User: How can a binder cover a greasy patch with acidic residues along its edge? Burying nonpolar side chains is favorable, but taking water from a carboxylate is costly unless it gains a partner. That is the problem on my target, a bacterial DUF3343 domain-containing protein.

Target sequence: MPAATDRPAPTGSLLLLFETTHAAMEAEEQIINSGFWCDVVPRPPEVAAALCGLAIEINTADREDVSGILAKAGIEFEPYPRKGEGDA

Starting minibinder: RRVIFEYEVEVFGKGGRKEFIRKYKRLERLSRKLRRIYRILNRPYSVELTADFFGRITLRIYENN

This is the structural model for those sequences.
């Protein structure tokens, strides 16, 4: 399978930051159960340290749908645009 | 060592075995990711995943001395 033409890394990925690790873990479950892609990743080093140091990465295109899912579940989060090369 | 975070889920009732396996596998995958994250961040944290006879799954994060 040609890796270069398959599924490049998501363009415009978005991080979700949570006040607690519990919220992040519940959010991951809700997002996966709703059929969306997400991944558990380290919080960016420029963000203030959280107790357990994790964030959830999603596709930016899914932002509205994921936000709705988490709002229904009562899970608060802070969207954090992924810092990438050339990001202004 | 000191417990700095505890996350617990309980799985009871009809279909509980299938749901238990699914949640345990999810938390096991998460535990592996957390261990990698703490290694990358050079934090002295250990992750423990346990399950009891009653269908309670507990993920604990410890701060090592």
């Amino acid at each position: 399978m040609p890796a270069a033409t398959d599924r490049p890394a998501p363009t415009g990925s978005l991080l979700l930051l949570f006040e607690t690790t519990h919220a992040a873990m519940e959010a991951e479950e809700q997002i996966i159960n709703s059929g969306f892609w997400c991944d558990v990743v380290p919080r960016p080093p420029e963000v203030a340290a959280a107790l357990c140091g994790l964030a959830i990465e999603i596709n930016t295109a899914d932002r509205e749908d994921v936000s709705g899912i988490l709002a229904k579940a009562g899970i608060e989060f802070e969207p954090y645009p992924r810092k990438g090369e050339g990001d202004a | 060592r000191r417990v700095i975070f505890e996350y617990e889920v309980e799985v009871f009732g009809k279909g509980g075995r299938k749901e238990f396996i699914r949640k345990y596998k999810r938390l096991e995958r998460l535990s592996r990711k957390l261990r990698r994250i703490y290694r990358i961040l050079n934090r002295p944290y250990s992750v423990e995943l346990t399950a009891d006879f009653f269908g309670r799954i507990t993920l604990r994060i410890y701060e090592n001395n």

Model: Every structure and outcome here is computed, and none rests on a binding measurement. The binder starts by laying Leu30, Leu34 and Ile37 of its helix across target Met25, Val40, Val41, Pro42 and Leu54. Binder Lys23, Arg26 and Lys33 pair with the surrounding acids, while Phe5 and Tyr7 on its first strand meet a target helix. Each candidate is built on, and compared with, the best design so far, called the reference.

User: Should I expect Phe5→Tyr + Tyr38→Phe + Tyr45→His to leave binding intact, or change it?

Model: Change it for the better, the prediction says. The binder shifts, and its Tyr5 keeps target His22 and Met25 while trading Thr21 and Cys52 for Glu26. On the helix, Phe38 lacks the hydroxyl that bonded to the backbone of target Cys52 and rests against Leu54 instead. Binder position 45, on the second strand, grazes target Thr21 in place of Leu51. Elsewhere, binder Tyr7 moves to target Glu29, which loses its salt bridge to binder Lys23. No single mutation can take the credit, and all three enter the reference.

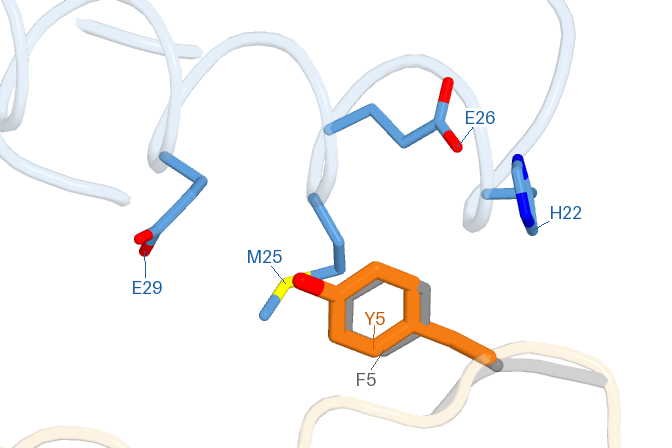
Phe5→Tyr near target His22, Met25, Glu26 and Glu29, with the old binder laid onto the new pose, the old side chain gray, the new orange and target residues blue. These views use one predicted model apiece and draw its polar contacts as dashes; some don't hold up in repeat predictions, and the text doesn't count them.

User: Tell me whether Lys33→Asp + Leu34→Lys + Ile37→Gln affects binding.

Model: It seems to: predicted binding weakens greatly, and the binder has no reliable placement. In the reference helix, Lys33 pairs with target Asp39, Leu34 covers target Met25 and Leu54, and Ile37 spans target Val40, Val41, Pro42 and Leu54. Facing an acid with an acid and burying polar groups are both plausible costs.

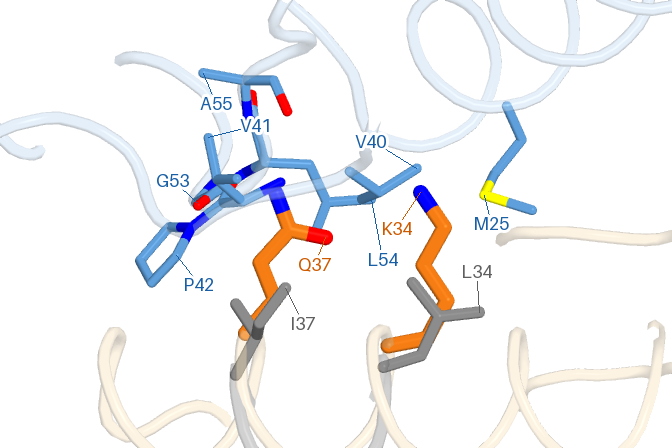
Ile37→Gln + Leu34→Lys laid onto the earlier pose, with target Met25, Val40, Pro42 and Leu54.

User: Would you expect Leu30→Trp + Arg43→Tyr + Ile61→Met to loosen the binder's hold?

Model: Yes, the modelled hold loosens sharply, leaving no dependable pose. Before the change, binder Leu30 touches target Val40, the binder's loop Arg43 hydrogen-bonds to the backbone of target Ala49 and Leu51, and Ile61 on the third strand meets target Thr21 and Met25. Tryptophan may be too bulky here, though any of the three could be responsible.

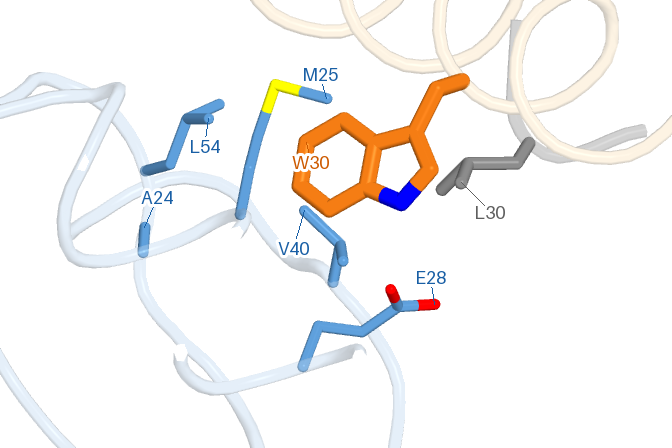
Leu30→Trp among target Met25, Glu28, Val40 and Leu54.

User: In your opinion, does Tyr5→Trp + Tyr7→Leu + Ile37→Thr + Ile61→Leu push affinity up or down?

Model: Far down, as computed, with no trustworthy new contacts to inspect. Leucine cannot supply the hydrogen bond from binder Tyr7 to target Glu29, and threonine offers less nonpolar surface to target Val40 and Pro42. Either loss might contribute.

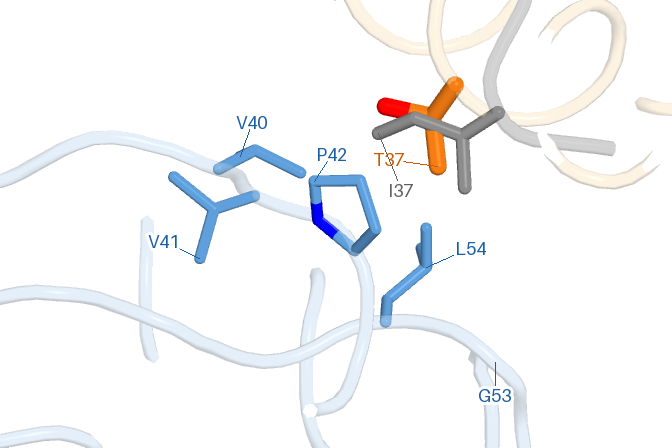
Ile37→Thr beside target Val40, Val41, Pro42 and Leu54.

User: Should I expect Ile4→Leu + Tyr5→Leu + Ile37→Val + Phe38→Asn to preserve binding, or change it?

Model: Change it, much for the worse, and the prediction settles on no clear arrangement. Binder Ile4 ordinarily touches target Thr21, while binder Ile37 and Phe38 both cover target Leu54. Removing two rings and shortening an isoleucine probably thins the nonpolar contact.

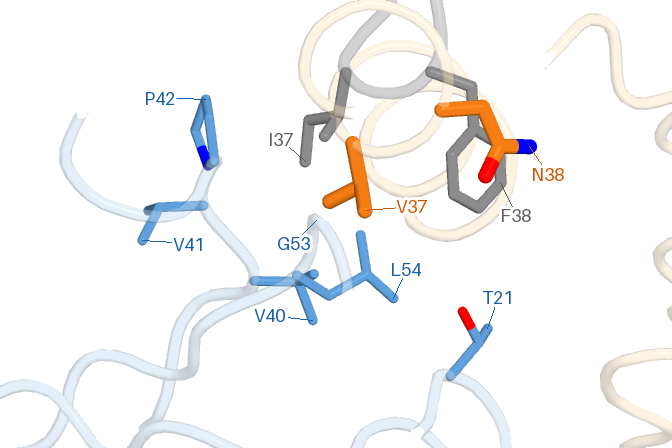
Ile37→Val + Phe38→Asn laid onto the earlier pose, with target Thr21, Val40, Pro42 and Leu54.

User: Tell me whether Arg26→Asp + Phe38→Tyr + His45→Phe + Ile61→Leu affects binding.

Model: It seems to: computed binding is far weaker. Arg26 on the binder helix pairs with target Glu28 and Glu29, which aspartate would likely repel. The pose shifts, and binder positions 26, 38 and 45 make no lasting contact. Binder Leu61 retains target Met25 but not Thr21, and binder Leu34 comes off that methionine.

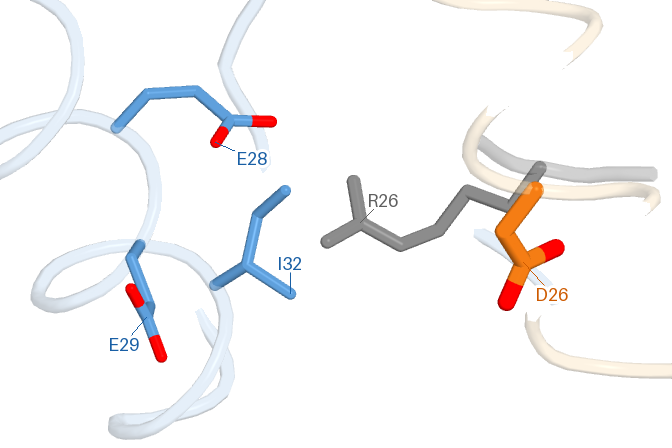
Arg26→Asp near target Glu28, Glu29 and Ile32.

User: Would you expect Tyr7→Leu + Arg26→Lys + Lys33→Ile + Leu34→Gln to loosen the hold?

Model: Yes, it is predicted to loosen greatly, with the binder's position left uncertain. Lysine keeps the charge at binder position 26, but the groups bonding to target Glu29 from position 7 and target Asp39 from position 33 disappear. Glutamine also brings an amide to target Met25 and Leu54, so several costs may add up.

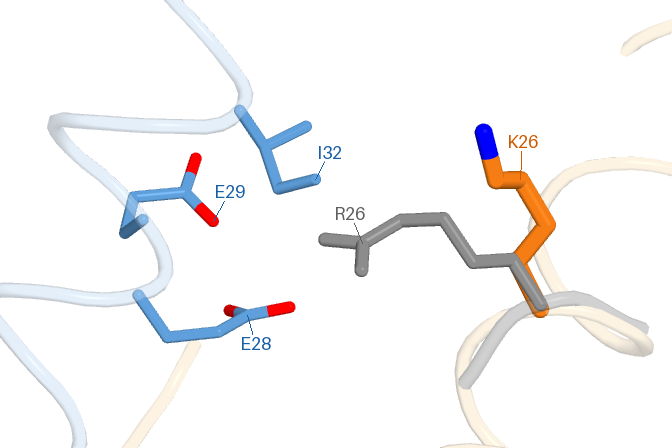
Arg26→Lys laid onto the earlier pose, with target Glu28, Glu29 and Ile32.

User: Which way do you think Lys33→Tyr alone pushes affinity?

Model: Steeply down in the prediction, and no credible pose emerges. Binder Lys33 pairs its charged tip with target Asp39 and lies against Val40. Tyrosine could offer nonpolar contact but no positive charge, which suggests that the salt bridge matters, although the ring may also fit poorly.

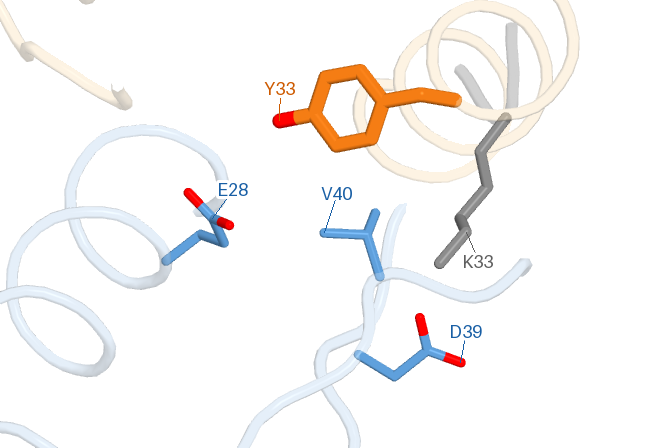
Lys33→Tyr laid onto the earlier pose, with target Glu28, Asp39 and Val40.

User: Should I expect Ile4→Ala + Lys33→Arg + Leu41→Ser + Ile61→Leu to leave binding intact?

Model: Expect a large change for the worse, with no well-defined complex. Arginine preserves the charge facing target Asp39. However, alanine trims the side chain touching target Thr21, and serine replaces the helix leucine covering target Pro42 and Gly53. Lost packing may be responsible, so arginine itself cannot be judged.

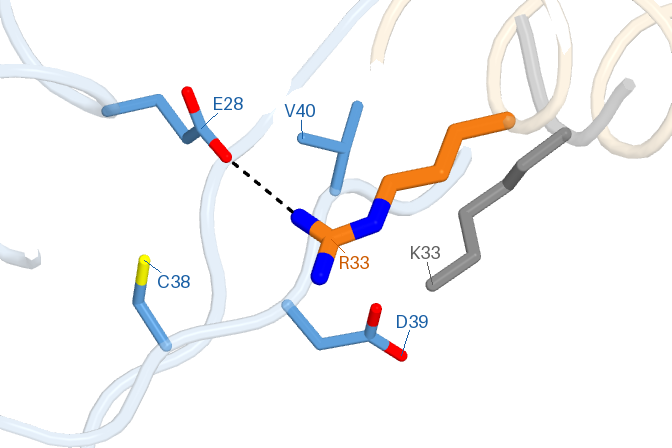
Lys33→Arg near target Glu28, Cys38, Asp39 and Val40.

User: Tell me whether Tyr5→Phe + Tyr7→Arg + Leu41→Gln affects binding.

Model: It doesn't appear to: predicted binding is about the same. Binder Phe5 keeps the tyrosine's neighbors. Arg7 goes beyond the old hydrogen bond to target Glu29, forming salt bridges with Glu28 and Glu29 and bonding to the Met25 backbone. Binder Gln41 bonds to the backbone of target Gly53 but gives up Pro42. Gains and losses may cancel, and the reference still carries only the first candidate's mutations.

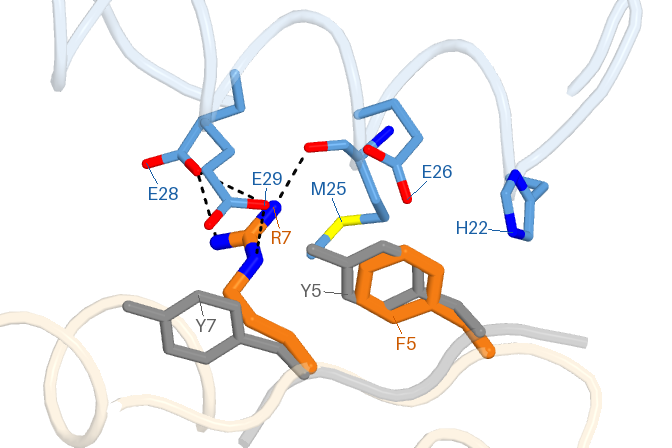
Tyr5→Phe + Tyr7→Arg beside target His22, Met25, Glu26, Glu28 and Glu29.

User: Would you expect Tyr5→Leu to loosen the hold?

Model: Yes, it loosens in the model. The binder adopts a different pose, with Leu5 against target Thr21 and Leu54, whereas tyrosine lies across target His22, Met25 and Glu26. A flat ring seems to suit that helical surface better than a branched chain.

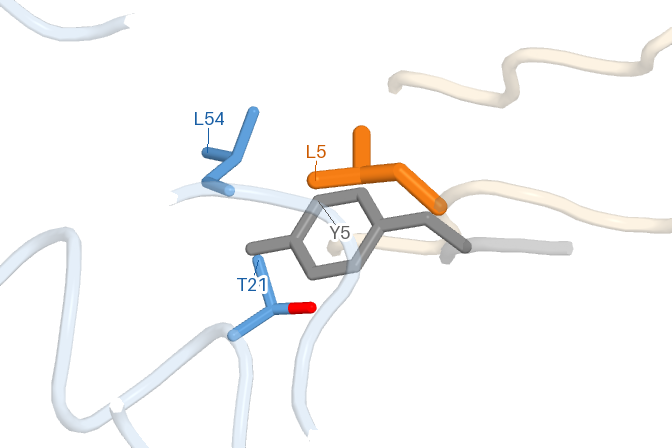
Tyr5→Leu near target Thr21 and Leu54, with the old binder laid onto the new pose.

User: In your view, does Tyr7→Arg alone push affinity up or down?

Model: Up, by a large predicted margin. Where tyrosine engages only target Glu29, arginine again pairs with both Glu28 and Glu29 and bonds to the Met25 backbone. Its broad, positive guanidinium can serve several oxygens, apparently outweighing the loss of binder Arg26's bridge to target Glu28. This mutation joins the reference. The result also implies that Tyr5→Phe, Leu41→Gln or both offset its benefit earlier.

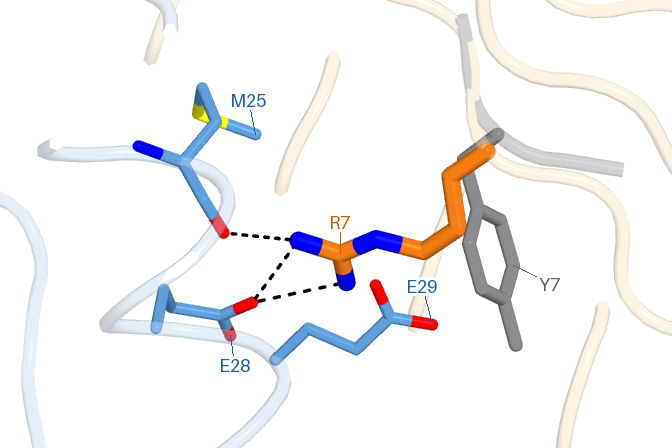
Tyr7→Arg beside target Met25, Glu28 and Glu29.

User: Should I expect Arg7→Lys + Leu30→Phe + Lys33→Ser + Phe38→Thr to leave binding intact, or change it?

Model: Change it, very much for the worse by prediction, with no convincing placement. Lysine has fewer ways to hydrogen-bond than binder Arg7, and serine cannot form a salt bridge with target Asp39. The side chains covering target Val40 and Leu54 change shape too, so the causes cannot be separated.

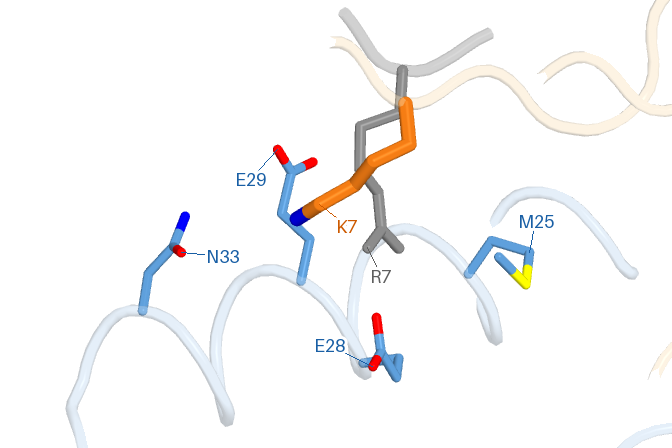
Arg7→Lys laid onto the earlier pose, with target Met25, Glu28, Glu29 and Asn33.

User: Tell me whether Tyr5→Asn affects binding.

Model: It seems to: modelled binding weakens severely, and the pose is unresolved. A small polar amide probably cannot replace the ring's coverage of target His22, Met25 and Glu26, consistent with the leucine result.

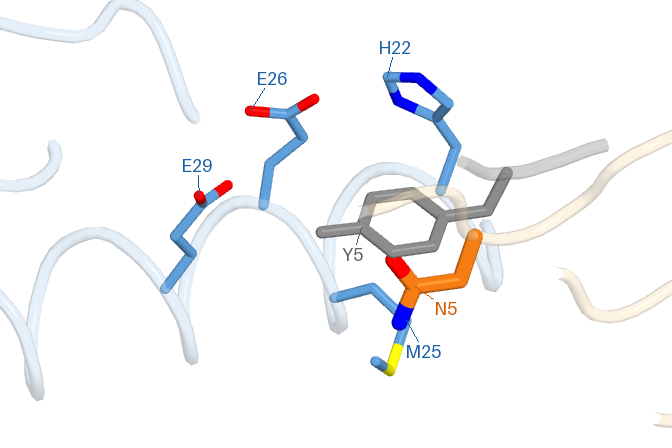
Tyr5→Asn laid onto the earlier pose, with target His22, Met25, Glu26 and Glu29.

User: Would you expect Gly16→Ala + Lys18→Arg + Asn42→Lys + Arg43→Ile to loosen the hold?

Model: No, the predicted hold tightens. Binder helix positions 16 and 18 and loop position 42 have no persistent target contact before or after. Binder Arg43 sits near the target's own Arg43, whereas isoleucine just brushes target Gly53. Relief of charge repulsion could help, as could alanine stabilizing the helix, but neither is tested alone. All four enter the reference.

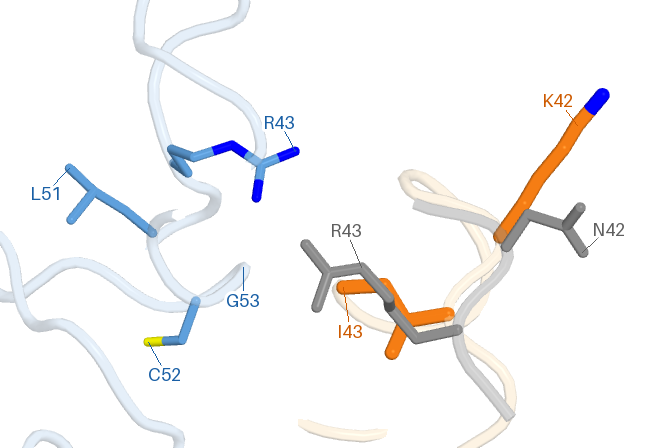
Arg43→Ile + Asn42→Lys near target Arg43, Leu51, Cys52 and Gly53.

User: Do you think Glu10→Lys pushes affinity up or down?

Model: Neither direction, it seems from the prediction. Neither side chain at this first-strand position steadily engages the target, so the reversed charge presumably finds no partner. The reference keeps Glu10.

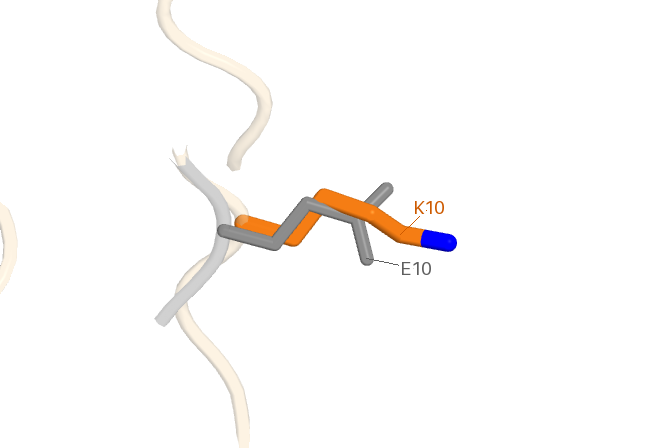
Glu10→Lys, with no target residue close enough to draw.

User: Which design comes out best overall?

Model: The one carrying Phe5→Tyr + Tyr7→Arg + Gly16→Ala + Lys18→Arg + Tyr38→Phe + Asn42→Lys + Arg43→Ile + Tyr45→His. It is predicted to bind far better than the start, with a confidently modelled interface.

Its sequence: RRVIYEREVEVFGKGARREFIRKYKRLERLSRKLRRIFRILKIPHSVELTADFFGRITLRIYENN

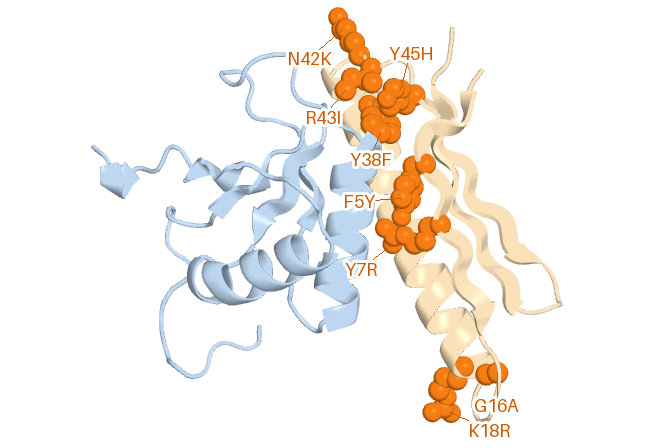
The whole final complex, with the target pale blue, the binder pale orange and side chains that differ from the start as orange spheres.

User: What does this target want from a binder?

Model: The predictions favor a nonpolar center bordered by well-placed positive charges. Binder Leu30, Leu34, Ile37, Phe38 and Leu41 cover the patch around target Met25, Val40, Pro42 and Leu54, while binder Ile4 and Ile61 meet target Thr21, though these positions are tested only in combination. Single mutations give firmer support for tyrosine at binder position 5 against the target helix, arginine at 7 for target Glu28 and Glu29, and lysine at 33 for target Asp39.

They disfavor losing the ring at binder position 5 or trading that lysine for tyrosine. More tentatively, they argue against small or polar residues in the center, bulky rings at binder position 30, acids facing the target's acids, and a positive charge beside target Arg43.